# Shaping a nanobody against a HicB family protein

How does a binder grip a surface where greasy and polar chemistry lie side by side? This site, on a putative RNase H-like HicB family nuclease from Acidovorax temperans, mixes leucines and valines with acidic side chains and polar strand residues. A partner has to cover hydrophobic surface while satisfying the hydrogen-bonding groups it buries.

Target sequence: MHTSTHGVTGSLLVSILPSMNFNAVIERDLETGLLVGRVPGIPGAHTQGETIEEVRANLAEVIELLQSQGALEPESEFIATTSLMVA

Starting nanobody (VHH): QVQLVESGGALVQPGGSLRLSCAASGFIVRFLAMRWYRQAPGKEREWVAGMSAVSGSTSYEDSVKGRFTISRDDARNTVYLQMNSLKPEDTAVYYCNVLVDGDYWGQGTQVTVSS

Predicted starting complex, target first:
């Protein structure tokens, strides 16, 4: 979640929460057609869905759940995706 | 590390009931589709029941509809198969399955329905 400052007063005060960013990798399982998603380096951060939007939302929930349980313990840092040509 | 451990298989008489359990680790069962399969001697492994990720929508093979119920306990990270009105045709090794970065299977639990 990206934070923003309050510029205009309304009927509700908006609280600002710290945001965390993670990189999701999404693949289509060829046998089922279902999208599978994960967050590299985060144990337990796996999900499935029918759309990219669903997988993204599910992974965000997984991350929040792991954090609330004190189990968000990255094992590695995401650096890049890249393309390779193989003859 | 993804692991699935099935338990609860037993010898029962026709008409009896069993509940199978699949204890999962290395992922959160709520967020992945969980499936039960079975394999009878000399036959191919066949799908029995499934539960979709998140919503938990269930589906069943025709021969078990109304008799078997798949369910999930998110707090225990465990999936169940409640098997009622058991028939000799239900005799098989029952396997739990999840798709993560590939298919993962438990080692299976034997169900035998015999008079």
């Amino acid at each position: 979640m990206h934070t923003s400052t309050h510029g205009v007063t309304g009927s509700l005060l908006v609280s600002i929460l710290p945001s965390m960013n993670f990189n999701a990798v999404i693949e289509r399982d060829l046998e089922t057609g279902l999208l599978v998603g994960r967050v590299p380096g985060i144990p337990g951060a796996h999900t499935q869905g029918e759309t990219i939007e669903e997988v993204r939302a599910n992974l965000a929930e997984v991350i929040e759940l792991l954090q609330s349980q004190g189990a968000l313990e990255p094992e590695s840092e995401f650096i890049a995706t890249t393309s390779l040509m193989v003859a | 590390q993804v692991q699935l451990v099935e338990s609860g298989g037993a010898l029962v008489q026709p008409g009896g009931s069993l509940r199978l359990s699949c204890a999962a680790s290395g992922f959160i069962v709520r967020f992945l589709a969980m499936r039960w399969y079975r394999q009878a001697p000399g036959k191919e492994r066949e799908w029995v029941a499934g539960m979709s990720a998140v919503s938990g929508s269930t589906s069943y093979e025709d021969s078990v509809k109304g008799r078997f119920t798949i369910s999930r306990d998110d707090a225990r990270n465990t999936v169940y198969l409640q098997m009622n009105s058991l028939k000799p045709e239900d005799t098989a090794v029952y396997y739990c399955n999840v798709l993560v970065d590939g298919d993962y299977w438990g080692q299976g639990t034997q169900v035998t329905v015999s008079s």

All structures and binding effects here are computed, and only experiments could confirm them. Residues are numbered sequentially along each chain, without an antibody numbering scheme. Each candidate mutates the parent, meaning the best binder so far, and is compared with it.

## Candidate 1

Q: The binder's Leu32, in CDR1, rests against the target's His46, Thr47 and Gln48. What does p.Leu32Phe do?

A: The predicted effect is strongly negative, so the parent stays. No reliable bound structure emerges. A rigid ring may be too bulky to lie against this stretch of target strand.

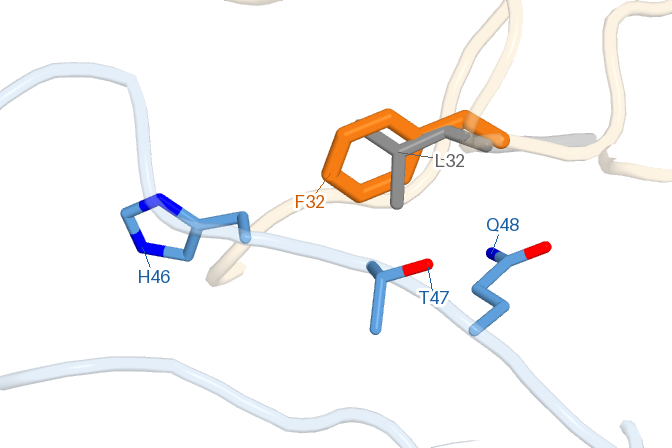
Close-up of p.Leu32Phe by target His46, Thr47 and Gln48, with the old side chain gray, the new one orange and target residues blue. Dashes in these pictures mark polar contacts in a single prediction; the text counts only contacts that most of the models share.

## Candidate 2

Q: Phe31 in CDR1 packs against target Thr47, Asn58, Glu61 and Val62, and its backbone hydrogen-bonds to Thr47 and Gln48. Leu99 in CDR3 contacts target Asp29 and Val36, with a backbone hydrogen bond to Gln48. How does p.Phe31Trp fare together with p.Leu99Gly?

A: The pair is expected to hurt badly and is dropped. The binder can no longer be placed with confidence. Tryptophan might crowd the site and glycine might leave a gap, but this candidate cannot separate the two.

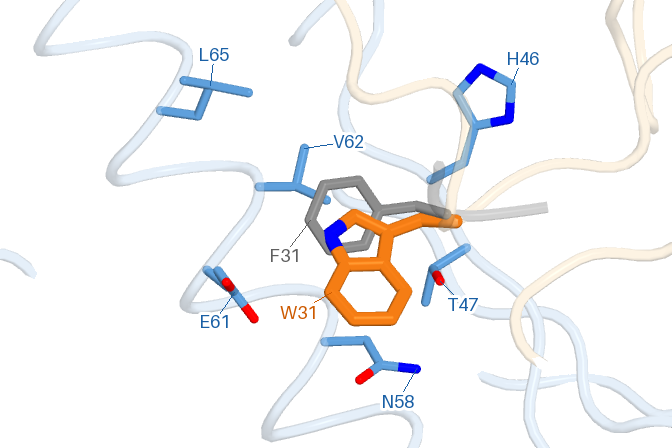
The p.Phe31Trp mutation beside target Thr47, Asn58, Glu61 and Val62.

## Candidate 3

Q: Binder Phe31 bridges the target's strand at Thr47 and its helix at Asn58, Glu61 and Val62. What follows from p.Phe31Leu alone?

A: This candidate is predicted to bind far worse and is set aside. Its position on the target is uncertain. Hydrophobicity alone seems insufficient here: a short, branched leucine probably cannot fill the space as the ring does.

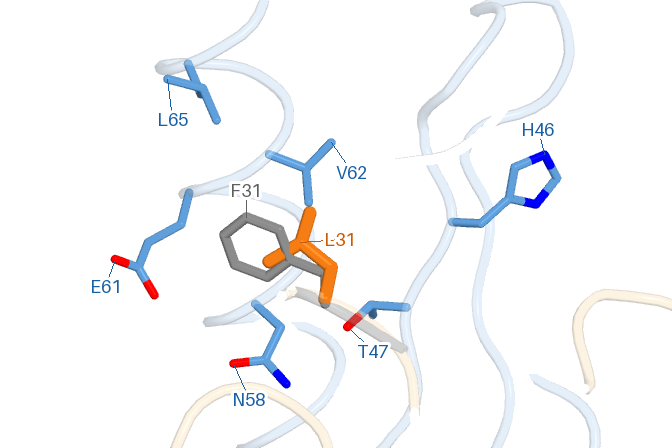
The p.Phe31Leu variant laid onto the parent's pose, near target Thr47, Asn58, Glu61 and Val62.

## Candidate 4

Q: The binder's Phe31 lies between the target's strand and helix, while its neighbour Leu32 covers target His46 through Gln48. What about p.Phe31Tyr with p.Leu32Met?

A: The predicted effect is positive, and this becomes the parent. Tyr31 keeps the backbone hydrogen bonds and the packing against target Asn58, Glu61 and Val62, though not against Thr47. It adds a hydrogen bond to Glu61, while binder Arg30 loses its salt bridge to that residue. Met32 covers the same residues as leucine. A hydroxyl suits a carboxylate and flexible methionine may settle well on the strand, but neither mutation can take the credit alone.

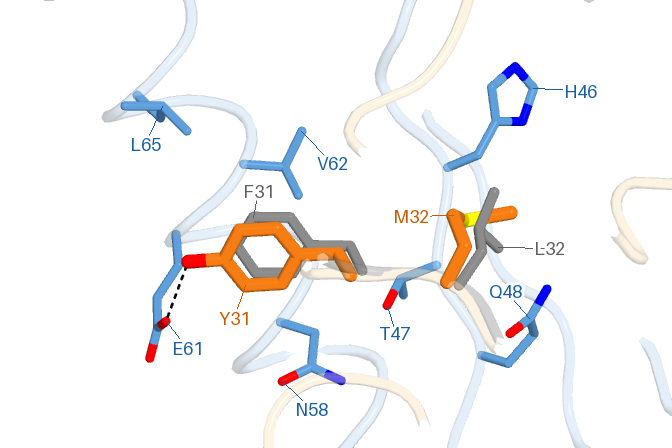
Mutations p.Phe31Tyr and p.Leu32Met with target His46, Thr47, Gln48, Asn58, Glu61 and Val62.

## Candidate 5

Q: In CDR1, Phe27 only grazes target Gly44 and His46, and Met32 lies along His46, Thr47 and Gln48. What happens with p.Phe27Asn and p.Met32Leu?

A: Together they are expected to hurt greatly, and neither is kept. No convincing complex forms in the prediction. The starting design accommodates Leu32, which casts suspicion on Asn27, perhaps through a change in loop shape. That remains a guess, since both positions change at once.

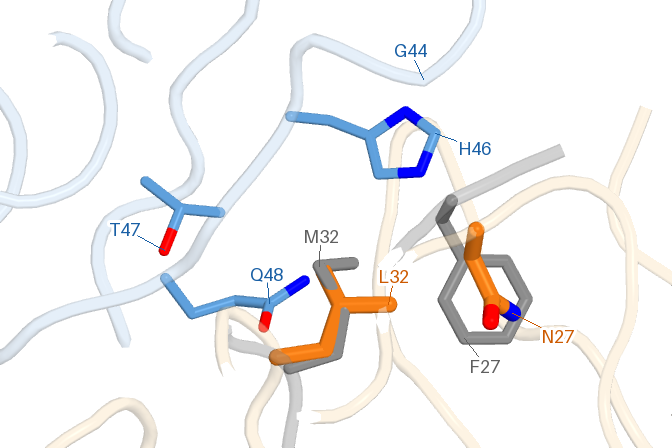
Mutations p.Phe27Asn and p.Met32Leu near target Gly44, His46, Thr47 and Gln48.

## Candidate 6

Q: Binder Leu99 packs against target Asp29 and Val36 and hydrogen-bonds to Gln48 through its backbone. What does p.Leu99Gly do by itself?

A: It is predicted to bind worse, so Leu99 stays. Gly99 makes only glancing contact with target Val36 and Gln48, although binder Tyr31 gains packing against Thr47. Removing the side chain likely uncovers hydrophobic surface and loosens CDR3, which could explain the lost hydrogen bond.

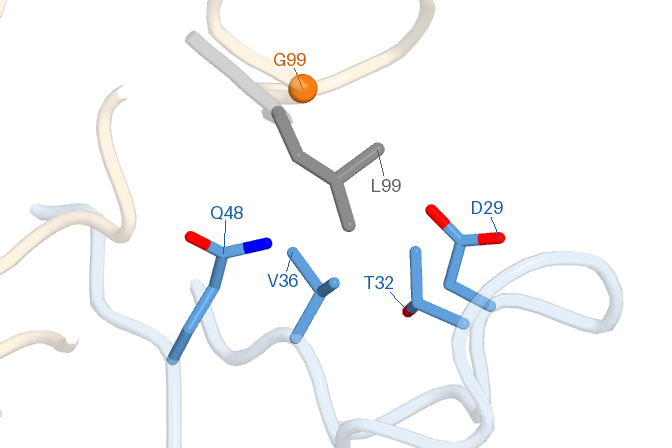
The p.Leu99Gly mutation beside target Asp29, Thr32, Val36 and Gln48.

## Candidate 7

Q: Ala53, in the binder's CDR2, just brushes target Gln48. How does p.Ala53Tyr fare?

A: It is expected to help and is carried forward. Tyr53 packs against target Gln48, Gly49 and Glu54, and hydrogen-bonds to Glu54 and the backbone of Glu50. Binder Phe27 also settles against target His46. The gain probably comes from a ring that covers previously unused surface while its hydroxyl finds polar partners.

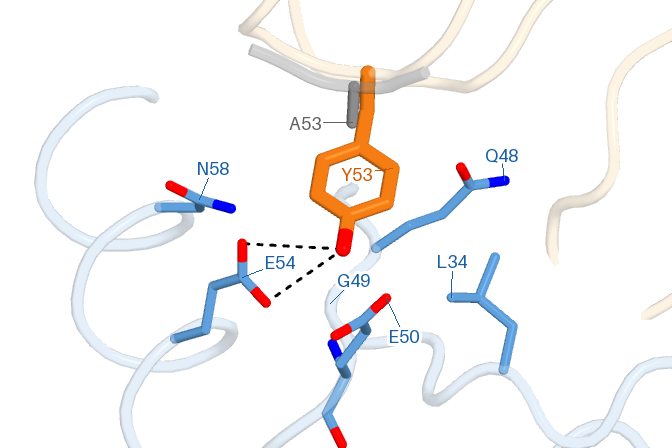
The p.Ala53Tyr mutation among target Leu34, Gln48, Gly49, Glu50 and Glu54.

## Candidate 8

Q: Ile28 in CDR1 sits against Leu65 and Leu66 of the target helix. What is the effect of p.Ile28Asp?

A: The predicted effect is sharply negative, and Ile28 is retained. The variant has no dependable binding pose. Aspartate is costly to strip of water and leucines offer its charge no partner, which likely explains the loss.

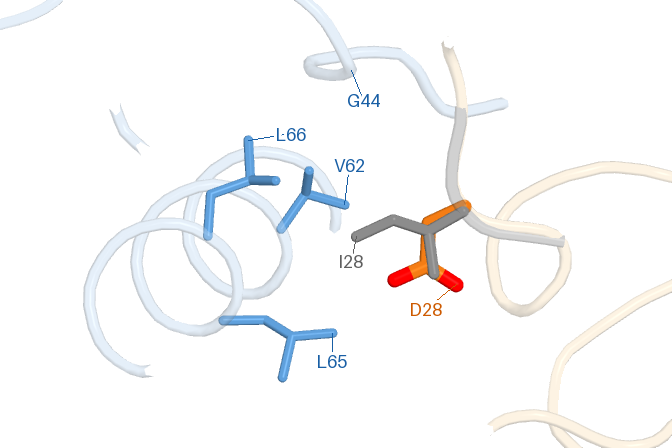
The p.Ile28Asp variant laid onto the parent's pose, near target Val62, Leu65 and Leu66.

## Candidate 9

Q: Binder Met32 covers target His46, Thr47 and Gln48. What comes of p.Met32Gln?

A: The candidate is predicted to bind much worse, leaving the parent unchanged. Gln32 still packs against His46 and Thr47 and now hydrogen-bonds to Gln48. Binder Tyr53 gains contact with target Leu34, while Phe27 loses its packing on His46. The new hydrogen bond may not repay the cost of burying an amide where a nonpolar chain sat.

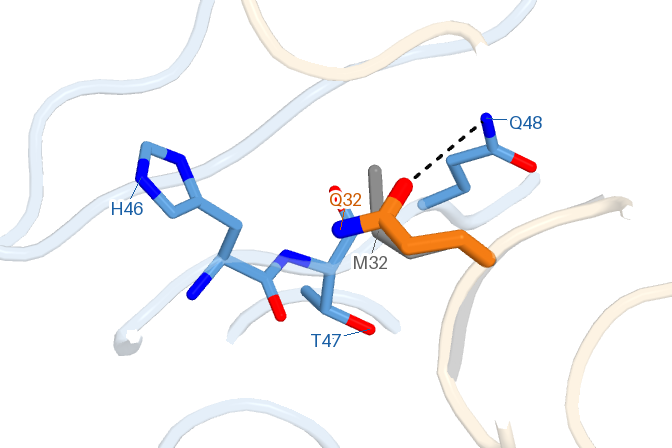
The p.Met32Gln mutation against target His46, Thr47 and Gln48.

## Candidate 10

Q: Gly26 in CDR1 lightly touches target Gly44 and His46. Tyr31 bonds to the target strand, packs against the helix and hydrogen-bonds to Glu61. How do p.Gly26Asp and p.Tyr31Arg fare together?

A: They are expected to hurt severely and are discarded. The prediction yields no trustworthy complex. Arginine could in principle pair with Glu61 but may replace the ring poorly beside target Val62, and aspartate may restrict the loop. Either could be responsible.

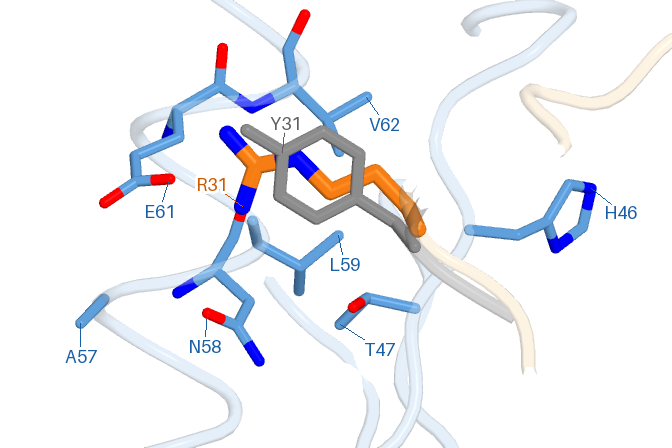
The variant carrying p.Tyr31Arg laid onto the parent's pose, near target Thr47, Asn58, Glu61 and Val62.

## Candidate 11

Q: The backbone of Ala33 in CDR1 hydrogen-bonds to target Gln48. What does p.Ala33Gly do?

A: The predicted effect is positive, and Gly33 joins the parent. The same hydrogen bond remains, so the contacts do not explain the gain. Losing the methyl group might let the backbone sit more comfortably against Gln48.

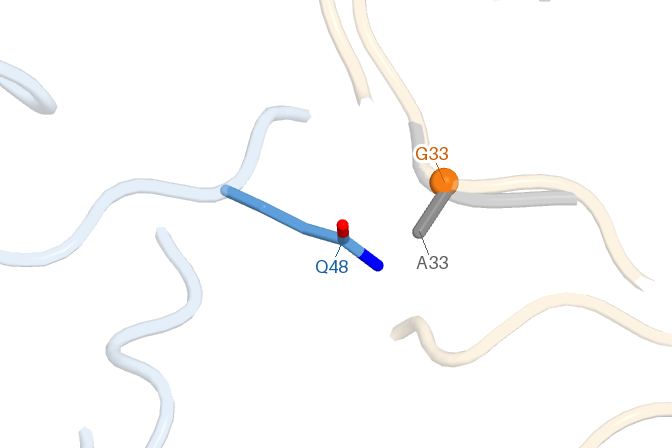
The p.Ala33Gly mutation next to target Gln48.

## Candidate 12

Q: Binder Tyr53 covers target Gln48, Gly49 and Glu54 and hydrogen-bonds to Glu54 and the Glu50 backbone. What about p.Tyr53Asn?

A: It is predicted to bind worse, so tyrosine stays. Asn53 hydrogen-bonds to the backbone of target Gln48 but gives up the tyrosine's packing and polar partners. It appears too short to span this patch.

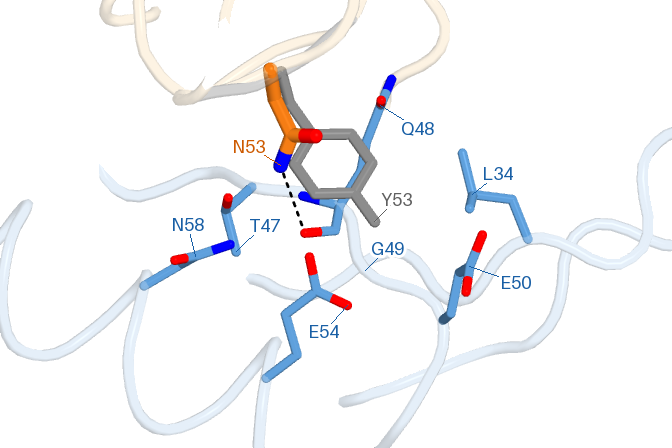
The p.Tyr53Asn mutation with target Gln48, Gly49, Glu50 and Glu54.

## Candidate 13

Q: Binder Gly33 and Leu99 both hydrogen-bond to target Gln48 through their backbones, and Leu99 now packs against target Asp29, Leu34 and Val36. What follows from p.Gly33Ser with p.Leu99Val?

A: The predicted effect is heavily negative, and both are dropped. The backbone bonds survive, and Ser33 adds a side-chain hydrogen bond to Gln48. Binder Tyr31 and Tyr53 gain contact with target Thr47 and Leu34, respectively, but Val99 packs only against Asp29. Lost hydrophobic cover at 99, crowding at 33, or both may outweigh the additions.

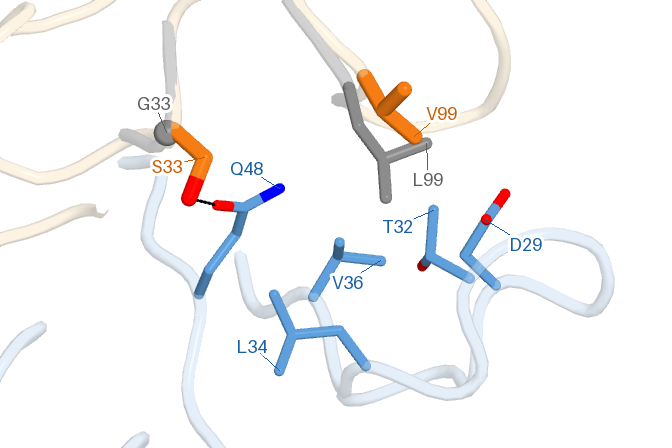
Mutations p.Gly33Ser and p.Leu99Val near target Asp29, Leu34, Val36 and Gln48.

## Candidate 14

Q: Val100 in CDR3 leans on target His46. How does p.Val100Tyr fare?

A: It is expected to hurt considerably, and Val100 remains. Tyr100 both packs against His46 and hydrogen-bonds to it, and binder Tyr31 picks up contact with target Leu65. However, binder Phe27 loses its packing on His46. The larger ring may compete for that space, though the contacts alone hardly explain so large a loss.

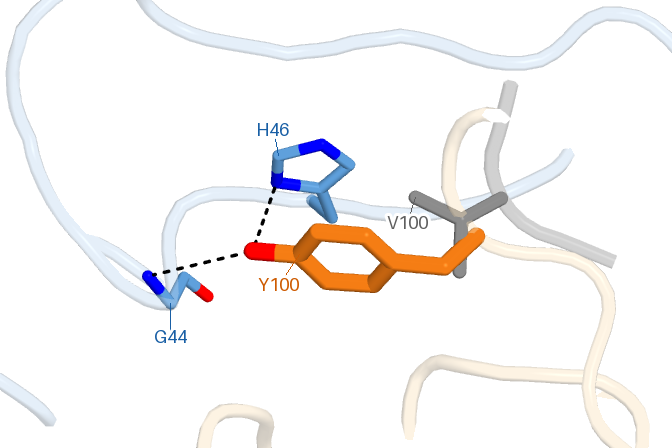
The p.Val100Tyr mutation beside target Gly44 and His46.

## Candidate 15

Q: The binder's Gly33 backbone bonds to target Gln48, and Tyr53 stretches from Gln48 to Glu54. What happens with p.Gly33Ala and p.Tyr53Val?

A: This candidate is predicted to bind far worse and is not adopted. Ala33 keeps the backbone bond, while Val53 packs only against Gln48 and has no hydroxyl for Glu50 or Glu54. Both mutations probably contribute, since candidate 11 favors glycine at 33 and candidates 7 and 12 favor tyrosine over smaller residues at 53.

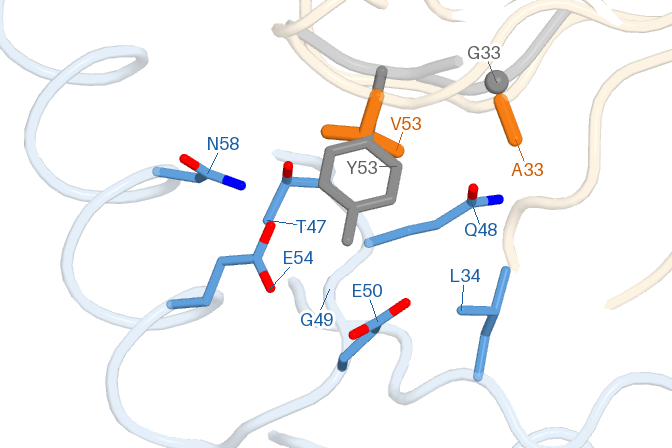
Mutations p.Gly33Ala and p.Tyr53Val with target Gln48, Gly49, Glu50 and Glu54.

## Candidate 16

Q: Binder Tyr31 packs against target Asn58, Glu61 and Val62 and hydrogen-bonds to Thr47 and Glu61. Leu99 covers target Asp29, Leu34 and Val36. What do p.Tyr31His and p.Leu99Arg do together?

A: The predicted effect is strongly negative, so the parent stands. The bound arrangement becomes uncertain. Histidine is smaller and more polar than tyrosine, and arginine brings charge to a largely greasy patch, even with Asp29 nearby. Their separate effects are unknown.

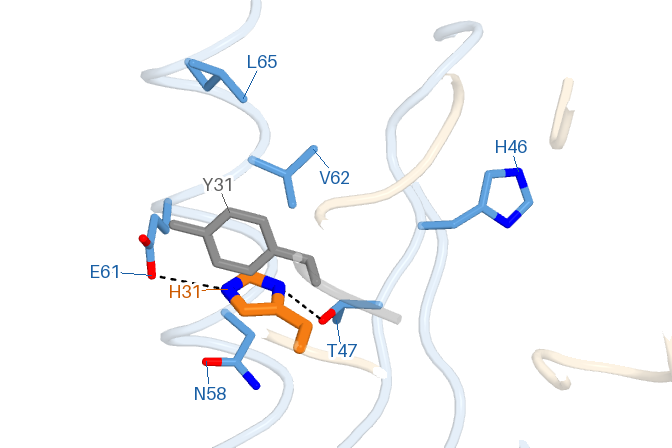
The p.Tyr31His mutation near target Thr47, Asn58, Glu61 and Val62.

## Candidate 17

Q: Binder Tyr31 hydrogen-bonds to target Glu61 on the helix, and Leu99 packs against target Asp29, Leu34 and Val36 while its backbone bonds to Gln48. What about p.Tyr31Met with p.Leu99Tyr?

A: The pair is expected to hurt a great deal and is left behind. Met31 packs against the same helix residues and makes backbone bonds to Thr47 and Gln48, but cannot bond to Glu61, which pairs with binder Arg30 again. Tyr99 contacts Asp29 and Val36 but loses Leu34 and the Gln48 bond. Binder Tyr53 gains Leu34, and Phe27 slips off His46. The missing hydroxyl at 31 and the extra bulk at 99 are both plausible causes.

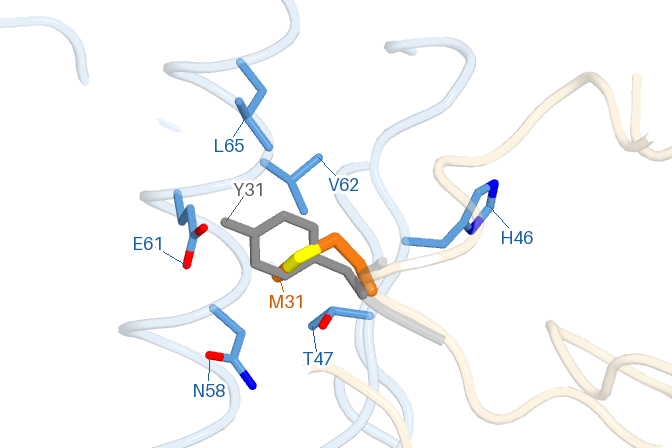
The p.Tyr31Met mutation near target Thr47, Asn58, Glu61 and Val62.

## What this target wants

The best design is candidate 11, which carries p.Phe31Tyr, p.Leu32Met, p.Ala33Gly and p.Ala53Tyr. It is predicted to bind far better than the starting nanobody, with a confidently modelled interface.

Final sequence: QVQLVESGGALVQPGGSLRLSCAASGFIVRYMGMRWYRQAPGKEREWVAGMSYVSGSTSYEDSVKGRFTISRDDARNTVYLQMNSLKPEDTAVYYCNVLVDGDYWGQGTQVTVSS

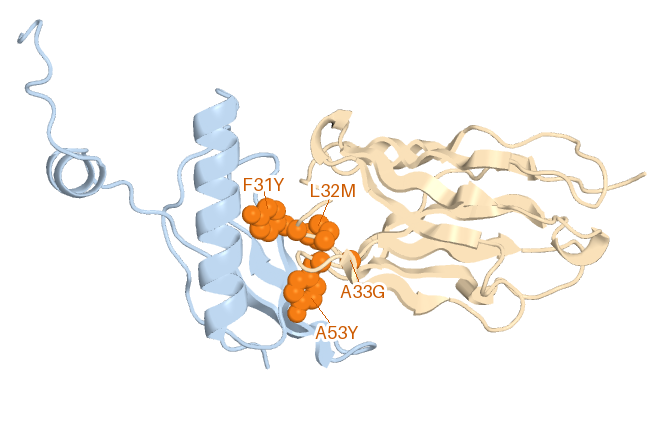
The whole final complex, with the target pale blue, the binder pale orange and side chains that differ from the start as orange spheres.

The predictions favor an interface built around the target strand from His46 to Gln48, held by backbone hydrogen bonds from binder positions 31, 33 and 99. At 31 they favor a six-membered aromatic ring against the helix, with tyrosine also reaching target Glu61. Position 32 suits a nonpolar, nonaromatic chain such as methionine, and 33 does best as glycine. At 53, tyrosine offers both the packing and the reach to bond with target Glu50 and Glu54.

Hydrophobic side chains complete the modelled grip: binder Ile28 on target Leu65 and Leu66, Leu99 on Leu34 and Val36, and Phe27 and Val100 on His46. Binder Asp103 remains near the like-charged target Glu31, a possible repulsion that no candidate tests.

The predictions argue against a negative charge at 28, a ring or amide at 32, a bulky ring at 100, and smaller residues at 31, 53 or 99. They also warn against judging a mutation by an added hydrogen bond, since several candidates gain one, lose packing elsewhere and are predicted to bind worse.